# Reading a Toxin's Surface: A Minibinder Study Guide

The binder covers a surface with two characters. One part is an edge strand of the target, K2 to S6, with F83 and I84 beside it. The other is a pair of helices where greasy residues (A10, L13, W17, L37, L44) sit among many acids (E7, D14, E26, E30, D34, E41). The target is a RelE/ParE family toxin from a Flavobacteriales bacterium, the toxin half of a bacterial toxin-antitoxin system.

The structures here are computed models, and the outcomes are computed predictions too, not laboratory measurements of binding.

Target sequence: MKLLISEYAAGRLDDIWDYYATEAGEHVAERVTDQILGDVEWLLHHPRGGQYEPLLDHLGLGHRRKVSGNYKIIYRIIDDLIFISDIFDSRQDPEKMVW

The binder is a 94-residue minibinder. Its first strand runs along the target's edge strand, while its arginine-rich loop (R58, R59, R60) and the region from F77 to L86 face the helices.

Starting design: QRSFWFIMPFRPSGPEPALEALRNADNPELAKEIVAEIVREELGEEVRSVRLLPPPGRRRRRFEVETARRRLRITLFPRANSPWVLVSVEDLDQ

This is the structural model for those sequences.
Amino acid sequence: MKLLISEYAAGRLDDIWDYYATEAGEHVAERVTDQILGDVEWLLHHPRGGQYEPLLDHLGLGHRRKVSGNYKIIYRIIDDLIFISDIFDSRQDPEKMVW
Amino acid sequence: QRSFWFIMPFRPSGPEPALEALRNADNPELAKEIVAEIVREELGEEVRSVRLLPPPGRRRRRFEVETARRRLRITLFPRANSPWVLVSVEDLDQ
């Protein structure tokens, strides 16, 4: 399996770091973003390990989620490719999720 | 329009100072050694040059690599509690 992260999702990770660095300190930002990156790496070995994302079922494209703390790694499997479209804050309006 | 990225875990073989420099973003020039190692070992391509690009964020570091075959944009995603680094590769000639 190969793994692809969209530029949008990578930018979300930058935003998450900046948020926690400001609100709680750089050590916390590092811990939160490192956990997300570890879960991204986990998906490479467990591509079907995330549950289907019910909020995206209407698209019919097979979107899944891997929960990582307060965030969801939004992804789908396209042939032999794991495509990550978003790293979404579960506490925010689901309409802001990118797919 | 989506960018094509290719993510792989990579365990650098370089000395701990290069890994620490990458994690702390203190000396991105040392990270060029890690990038060259990735291209040689994981992609099997001969490195002609590595140029540091403006970083896309505080923790990510981005490089343009010229190989014998093509130009690549490589982004490093360091892990805080692991000797592994996540690597994103984009073929700039595609």
């Amino acid at each position: 399996m190969k793994l692809l992260i969209s530029e949008y999702a990578a930018g979300r990770l930058d935003d998450i770091w900046d948020y926690y660095a400001t609100e709680a300190g750089e050590h916390v930002a590092e811990r939160v973003t490192d956990q997300i990156l570890g879960d991204v790496e986990w998906l490479l070995h467990h591509p079907r390990g995330g549950q289907y994302e019910p909020l995206l079922d209407h698209l019919g494209l097979g979107h899944r989620r891997k929960v990582s703390g307060n965030y969801k790694i939004i992804y789908r499997i396209i042939d032999d490719l794991i495509f990550i479209s978003d790293i979404f804050d579960s506490r925010q309006d689901p309409e802001k999720m990118v797919w | 329009q989506r960018s094509f990225w290719f993510i792989m875990p990579f365990r650098p073989s370089g000395p701990e100072p290069a890994l620490e420099a990458l994690r702390n973003a203190d000396n991105p020039e040392l990270a060029k050694e890690i990038v060259a190692e990735i291209v040689r070992e994981e992609l099997g391509e001969e490195v002609r040059s590595v140029r540091l690009l403006p970083p896309p964020g505080r923790r990510r570091r981005r490089f343009e690599v010229e190989t014998a075959r093509r130009r690549l944009r490589i982004t490093l995603f360091p892990r805080a509690n692991s000797p592994w680094v996540l690597v994103s590769v984009e073929d700039l000639d595609q």

In each step, mutations are tried on the best design so far, called the parent. Try to guess each outcome before reading the answer.

## Step 1: A80S

Q: Binder A80 sits in a loop, resting against target E30 and D34, and its backbone hydrogen-bonds to D34. What happens when its methyl group becomes a hydroxymethyl, in A80S?

A: The mutation is strongly favored by the calculation, and S80 joins the parent. The backbone bond to D34 stays, and S80 adds a hydrogen bond to E30. Nearby, binder R59 gains a salt bridge with D34 and a hydrogen bond to T33, while R79 gives up its own salt bridge with D34. A likely reason is that a small hydroxyl suits an acidic neighborhood better than a methyl, which cannot hydrogen-bond.

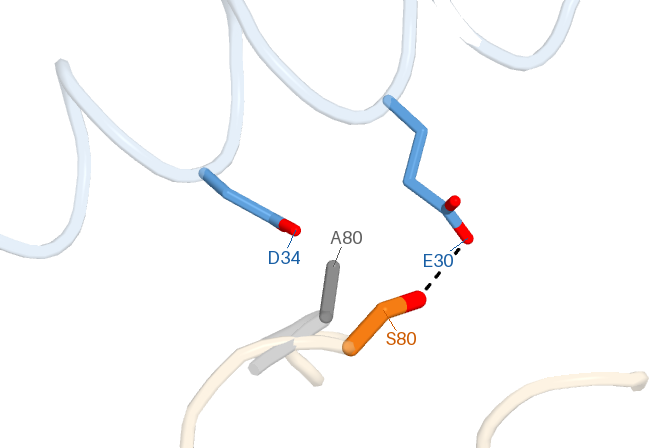
A80S in the binder loop near target E30 and D34, with the old side chain in gray, the new one in orange and the target's residues in blue. Only one of the repeated predictions is pictured each time, with dashes for its possible hydrogen bonds; some don't hold up in repeat predictions, and the text doesn't count them.

## Step 2: P9K and R59K

Q: Two mutations arrive together. Binder P9, on strand 1, touches target L44. Binder R59, in the loop, lies against W17 and E30, forms salt bridges with E30 and D34, and hydrogen-bonds to T33. What do P9K and R59K do as a pair?

A: The pair scores below the parent, which stays unchanged. K9 finds a salt bridge with target E41 and also touches H45. K59 keeps W17 and E30 but loses its links to D34 and T33. The shorter reach of lysine's contacts at 59 may outweigh the new one at 9, though the pair alone cannot divide the blame.

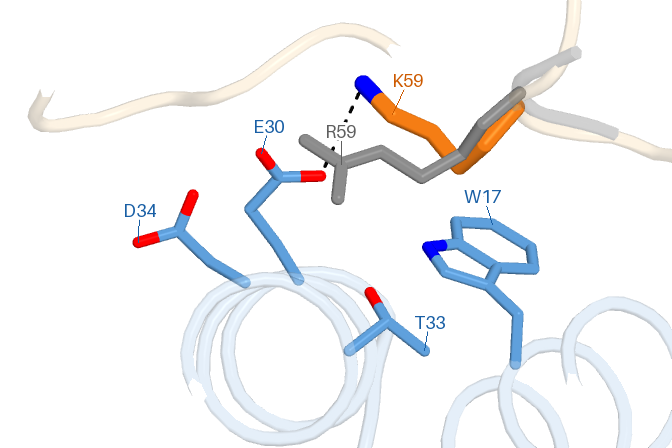
R59K in the binder loop, with target W17, E30, T33 and D34.

## Step 3: R59K

Q: Now R59K is tried alone on the same parent, with P9 left in place. R59 again starts with W17, E30, D34 and T33 as its target partners. Does one basic residue substitute for another?

A: Not here: the modelled interface deteriorates, and R59 is retained. K59 again holds W17 and the salt bridge with E30, but not D34 or T33, and binder N81 also loses its contact with D34. Both side chains are positively charged, so the likely difference is arginine's larger, multi-pronged head group, which can serve several partners at once.

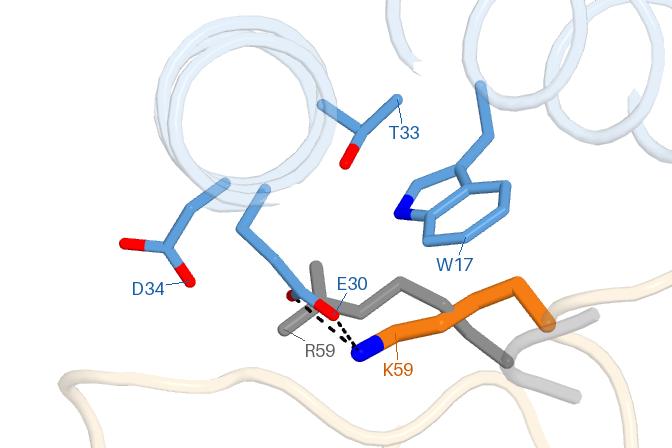
The single mutation R59K, drawn with target W17, E30, T33 and D34.

## Step 4: F77R

Q: Binder F77, on strand 4, sits on a greasy patch made by target A10, L13 and L37. Acidic D14 is close by. Could F77R profit from that acid?

A: Computed binding goes down by a large margin, so F77 stays in the parent. R77 does form a salt bridge with D14 and still touches L37, but A10 and L13 are lost. The whole pose shifts, and R59 drops its links to T33 and D34. One salt bridge probably does not repay the loss of an aromatic ring from a greasy patch.

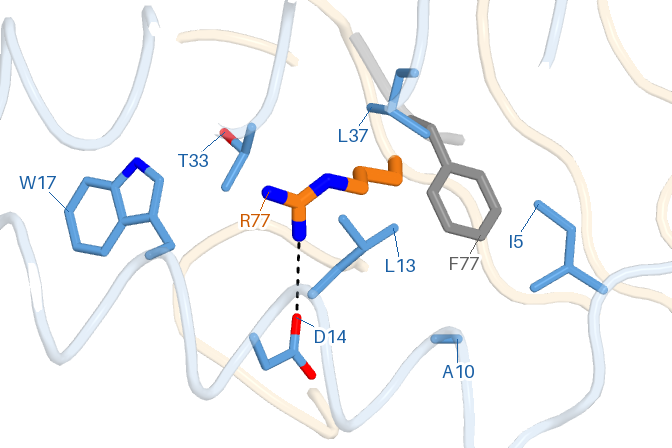
F77R on binder strand 4, with target I5, A10, L13, D14, W17, T33 and L37.

## Step 5: R79P

Q: Binder R79, in a loop, lies on target L37 and forms a salt bridge with E41. What follows from R79P, which swaps a long charged chain for a compact, rigid ring?

A: The mutation is computed to be unfavorable, and the parent keeps R79. P79 makes no lasting contact with the target. Changes also appear on strand 1, where binder I7 loses its backbone pairing with L3. The simplest inference is that proline has neither the charge to answer E41 nor the length to cover L37.

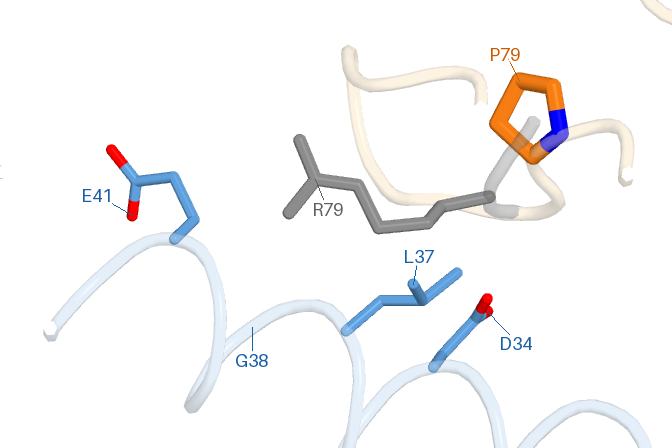
R79P in the binder loop, with target D34, L37, G38 and E41.

## Step 6: R60Y

Q: Binder R60, in the same loop as R59, bridges two target acids, E7 and D14, and rests on A10. Tyrosine is large and can hydrogen-bond, but it is neutral. How does R60Y fare?

A: It is disfavored by the calculation, and R60 remains. Y60 hydrogen-bonds to D14 and lies against it, but its contacts with E7 and A10 are gone. Neighboring R58 and R59 pick up some new contacts, which evidently do not compensate. Between two acids, a positive charge is probably worth more than a neutral hydroxyl.

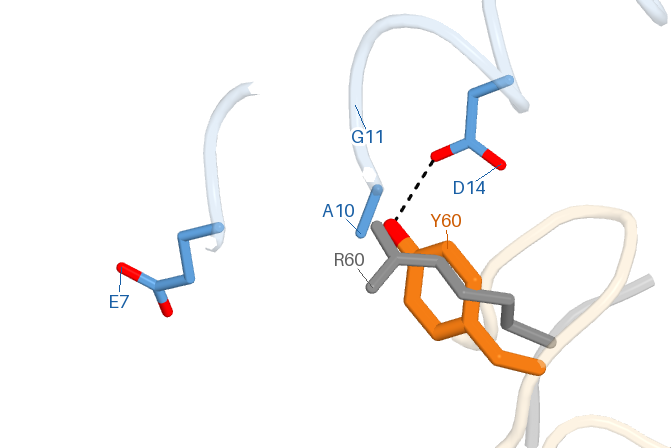
R60Y in the binder loop, with target E7, A10, G11 and D14.

## Step 7: W5Q

Q: Binder W5, on strand 1, lays its broad aromatic ring against target E7. W5Q replaces it with a smaller, polar amide. Is that a loss of useful bulk?

A: The modelled interface improves, and Q5 becomes part of the parent. Q5 hydrogen-bonds to E7, and its backbone pairs with the backbone of target I5. The likely reason is polarity: an amide can hydrogen-bond to a charged glutamate, whereas a tryptophan ring resting on it gains less.

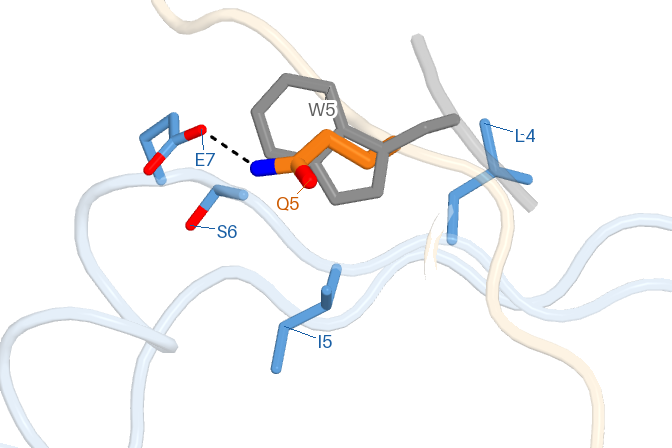
W5Q on binder strand 1, with target L4, I5, S6 and E7.

## Step 8: R59N

Q: Position 59 returns, now in the parent carrying Q5. R59 touches target W17, makes salt bridges with E30 and D34, and hydrogen-bonds to T33. R59N offers a short, neutral side chain instead. What is the result?

A: The variant scores below the parent, so R59 survives again. N59 keeps only W17. Binder R79 gains a salt bridge with D34, but S80 loses its hydrogen bond to E30. Asparagine lacks both the charge and the length to answer the two acids, which is the probable cause.

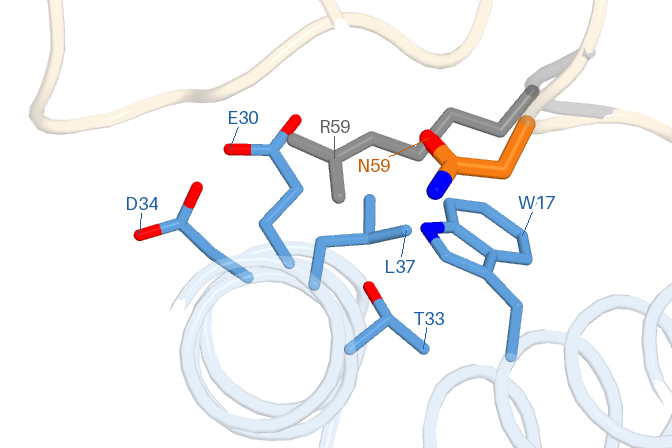
R59N in the binder loop, with target W17, E30, T33, D34 and L37.

## Step 9: F77W

Q: Binder F77 is still seated on target A10, L13 and L37. F77W keeps the aromatic character and adds size. Is a bigger ring better?

A: Computed binding goes down, and F77 is kept. W77 touches A10 and L37 but no longer L13. In the loops, R59 loses T33 and D34, while R79 gains a salt bridge with D34. The larger ring may simply fit this patch less well, disturbing its neighbors as it settles.

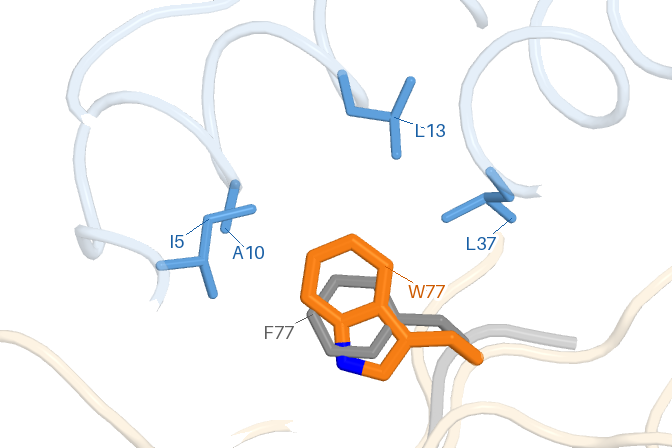
F77W on binder strand 4, with target I5, A10, L13 and L37.

## Step 10: G57K and R60G

Q: This double mutation moves a positive charge along the loop. Binder G57 makes only slight contact with target D14, while R60 bridges E7 and D14 and touches A10. Can K57 cover for G60?

A: The pair is strongly disfavored by the calculation, and the parent keeps G57 and R60. The model does not settle on a dependable placement for this variant, so no new contacts can be read. Losing the charge at 60 is a plausible contributor, since glycine has no side chain to meet the acids, but the two effects are not separated.

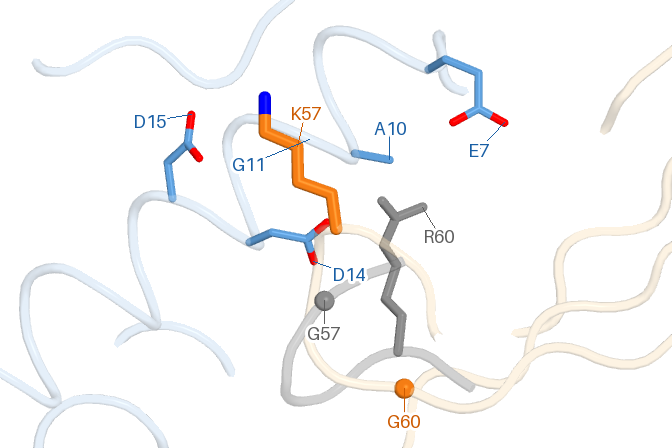
G57K and R60G, with the variant laid onto the earlier design's pose and target E7, A10, G11, D14 and D15 drawn.

## Step 11: L86D

Q: Binder L86, on strand 5, rests on target L37, V40 and E41. L86D puts an acid in its place. What does the surface make of it?

A: It scores far below the parent, and L86 stays. D86 keeps none of the greasy contacts and lies close to E41, which carries the same negative charge. Further away, binder F4 loses S6 and F83. Lost greasy contact and like-charge repulsion both point the same way.

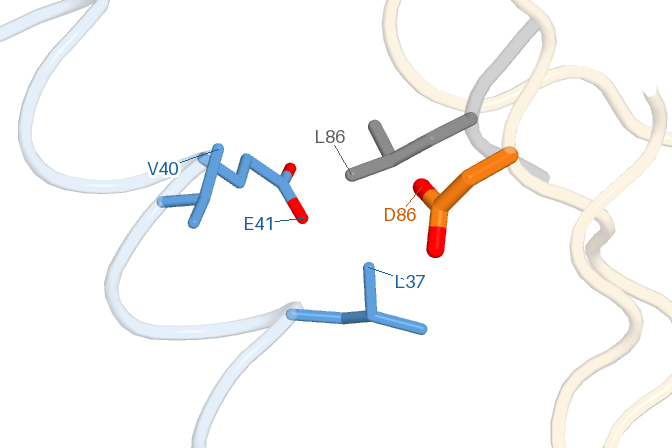
L86D on binder strand 5, with target L37, V40 and E41.

## Step 12: R79L

Q: Binder R79 touches target D34 and L37 and forms a salt bridge with E41. R79L removes the charge but keeps a greasy chain that could still cover L37. Is that enough?

A: The modelled interface deteriorates sharply, and R79 is retained. L79 does stay on L37, but D34 and the salt bridge with E41 are lost. Because the greasy contact survives, the missing positive charge is the likeliest explanation.

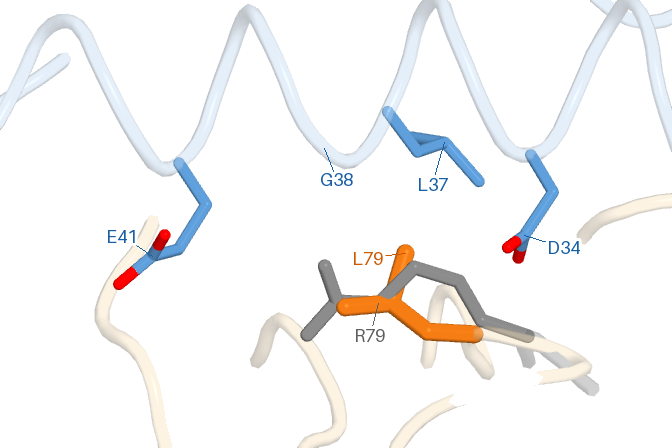
R79L in the binder loop, with target D34, L37, G38 and E41.

## Step 13: F4P and F6T

Q: Two strand 1 phenylalanines change together. Binder F4 covers target L4, I5, S6 and F83, and F6 covers K2 and L4. How do F4P and F6T behave?

A: Together they are computed to be unfavorable, and both phenylalanines remain in the parent. P4 and T6 each touch only L4, and binder S3 loses its backbone pairing with E7. Less aromatic surface over the target's edge strand is a reasonable explanation, but the step does not show which change matters more.

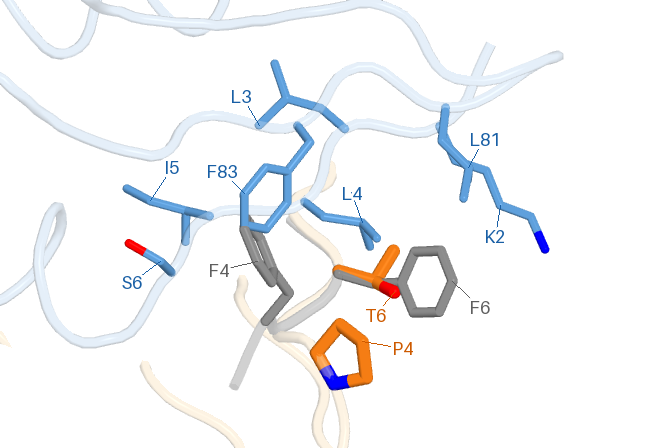
F4P and F6T on binder strand 1, with target K2, L3, L4, I5, S6, L81 and F83.

## Step 14: F77Y and L86V

Q: Here are two gentle-looking mutations. Binder F77 sits on target A10, L13 and L37, and L86 on L37, V40 and E41. F77Y adds a hydroxyl, and L86V trims the chain. Does the interface tolerate both?

A: Computed binding goes down by a large margin, and the parent is unchanged. Y77 loses A10, V86 keeps only L37, and R59 loses its hydrogen bond to T33. A polar group and a shorter chain both seem ill suited to a greasy patch, though their shares cannot be told apart.

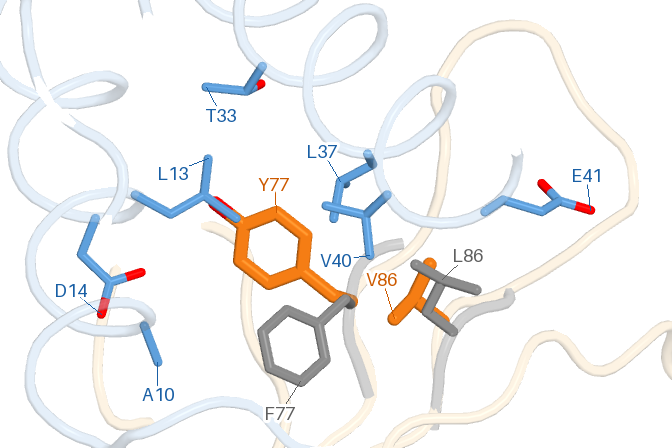
F77Y and L86V, with target A10, L13, D14, T33, L37, V40 and E41.

## Step 15: F4L

Q: Binder F4 alone is changed this time. It covers target L4, I5, S6 and F83. F4L stays greasy but gives up the ring. Does greasiness suffice?

A: The mutation scores below the parent, so F4 holds its place. L4 of the binder has no lasting contact with the target. The smaller, non-aromatic side chain probably cannot cover the same ground.

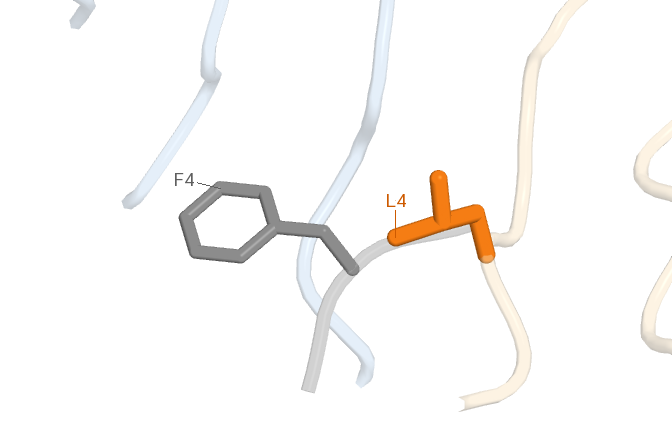
F4L on binder strand 1, with the old binder laid onto the new pose and no target residue close enough to be drawn.

## Step 16: N81T

Q: Binder N81, in a loop, touches target D34. N81T offers a hydroxyl and a methyl in place of the amide. Which way does this go?

A: Hardly any way: computed binding is about level, and the parent keeps N81. T81 touches D34 and hydrogen-bonds to it through both side chain and backbone. The added bonds do not explain why the score stays flat.

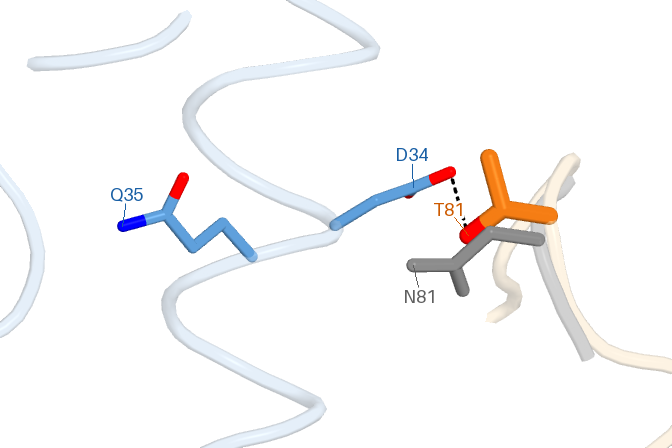
N81T in the binder loop, with target D34 and Q35.

## Step 17: R59K and N81D

Q: R59K is back, now alongside N81D. Binder R59 contacts target W17, E30, D34 and T33, and N81 touches D34. The new aspartate would face an acid. What does the pair do?

A: The pair is favored by the calculation, and K59 and D81 enter the parent. K59 now holds E30, D34, T33 and W17, and adds L13 and L37. D81 sits near D34 despite the like charge. The fuller reach of K59 fits the gain, but the contacts do not show why D81 is accepted, and credit belongs to the pair.

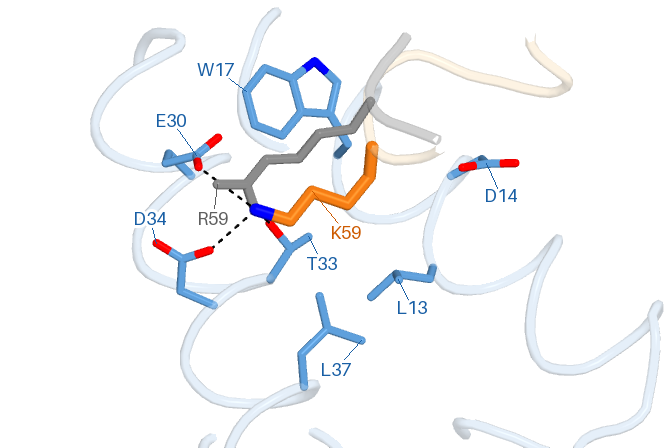
R59K in the binder loop, with target L13, D14, W17, E30, T33, D34 and L37.

## Step 18: F4A and P78Q

Q: Binder F4 covers target L4, I5, S6 and F83, while P78 only grazes D34 and L37. What do F4A and P78Q bring together?

A: The modelled interface deteriorates, and neither mutation is kept. A4 has no lasting contact with the target, and Q78 grazes the same residues as before. K59 loses L13 and L37, and L86 loses L37. The missing ring at 4 is the likelier culprit, but the pair leaves that open.

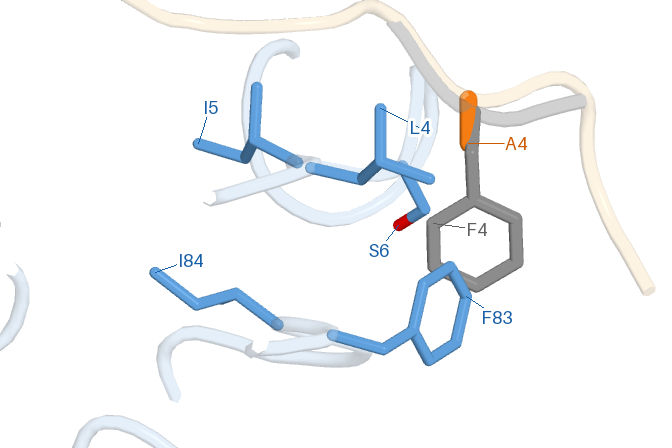
F4A on binder strand 1, with target L4, I5, S6, F83 and I84.

## Step 19: P56K and R79Q

Q: Binder P56 lies at the edge of contact with target D14. R79 touches D34 and L37 and pairs with E41. What happens when P56K adds a charge and R79Q removes one?

A: This combination scores far below the parent, which keeps P56 and R79. The model gives no trustworthy placement, so its contacts cannot be described. Loss of the charge facing E41 may contribute, but the effect of K56 is not isolated.

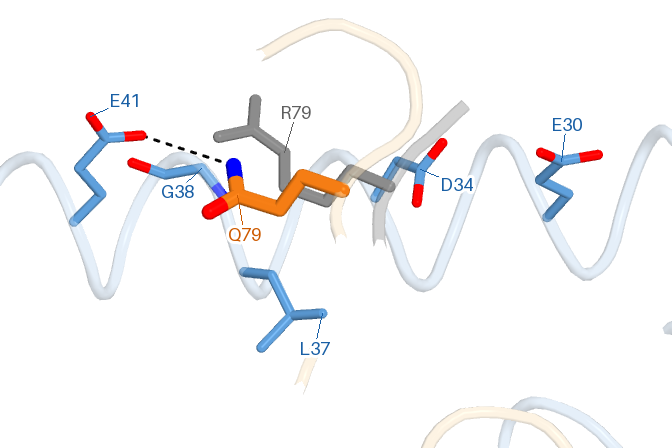
R79Q in the binder loop, with target E30, D34, L37, G38 and E41.

## The best design

The best design is the parent left by step 17. It carries A80S, W5Q, R59K and N81D, and it scores far above the starting design.

Final design: QRSFQFIMPFRPSGPEPALEALRNADNPELAKEIVAEIVREELGEEVRSVRLLPPPGRKRRRFEVETARRRLRITLFPRSDSPWVLVSVEDLDQ

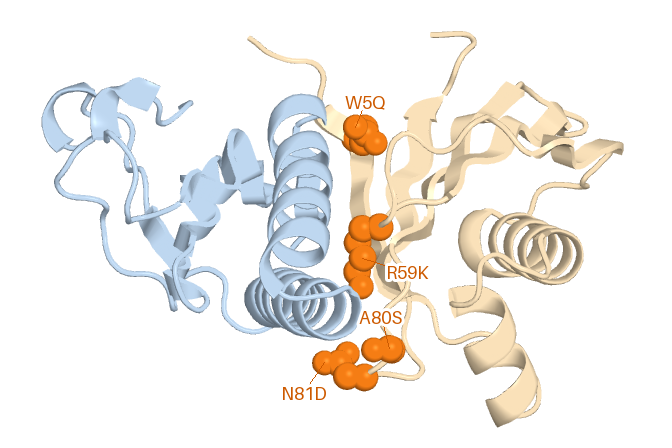
The whole final complex, with the target in pale blue, the binder in pale orange and the side chains that differ from the start as orange spheres.

## What this target wants from a binder

The predictions favor a positive charge wherever the binder meets the helix acids. At 60, arginine faces E7 and D14, and tyrosine does worse. At 79, arginine faces E41, and neither leucine nor proline replaces it. At 59, a basic residue is favored over asparagine: arginine beats lysine when N81 is present, while lysine does well together with D81.

The greasy patch around A10, L13 and L37 favors phenylalanine at 77, over both arginine and tryptophan. Leucine at 86 is favored over aspartate; the milder changes Y77 and V86 fail as a pair, so their separate costs are unknown. On the edge strand, F4 is favored over leucine, and every pair that removes it also loses ground.

Small polar side chains suit two spots beside acids: glutamine at 5, near E7, and serine at 80, near E30 and D34. Position 81 is more forgiving, with threonine about equal to asparagine.

What the predictions advise against is removing the loop's positive charges, placing a charge in the greasy patch, or setting an acid at 86 beside E41. D81 near D34 shows that like charges are not always penalized, though it is tested only together with K59.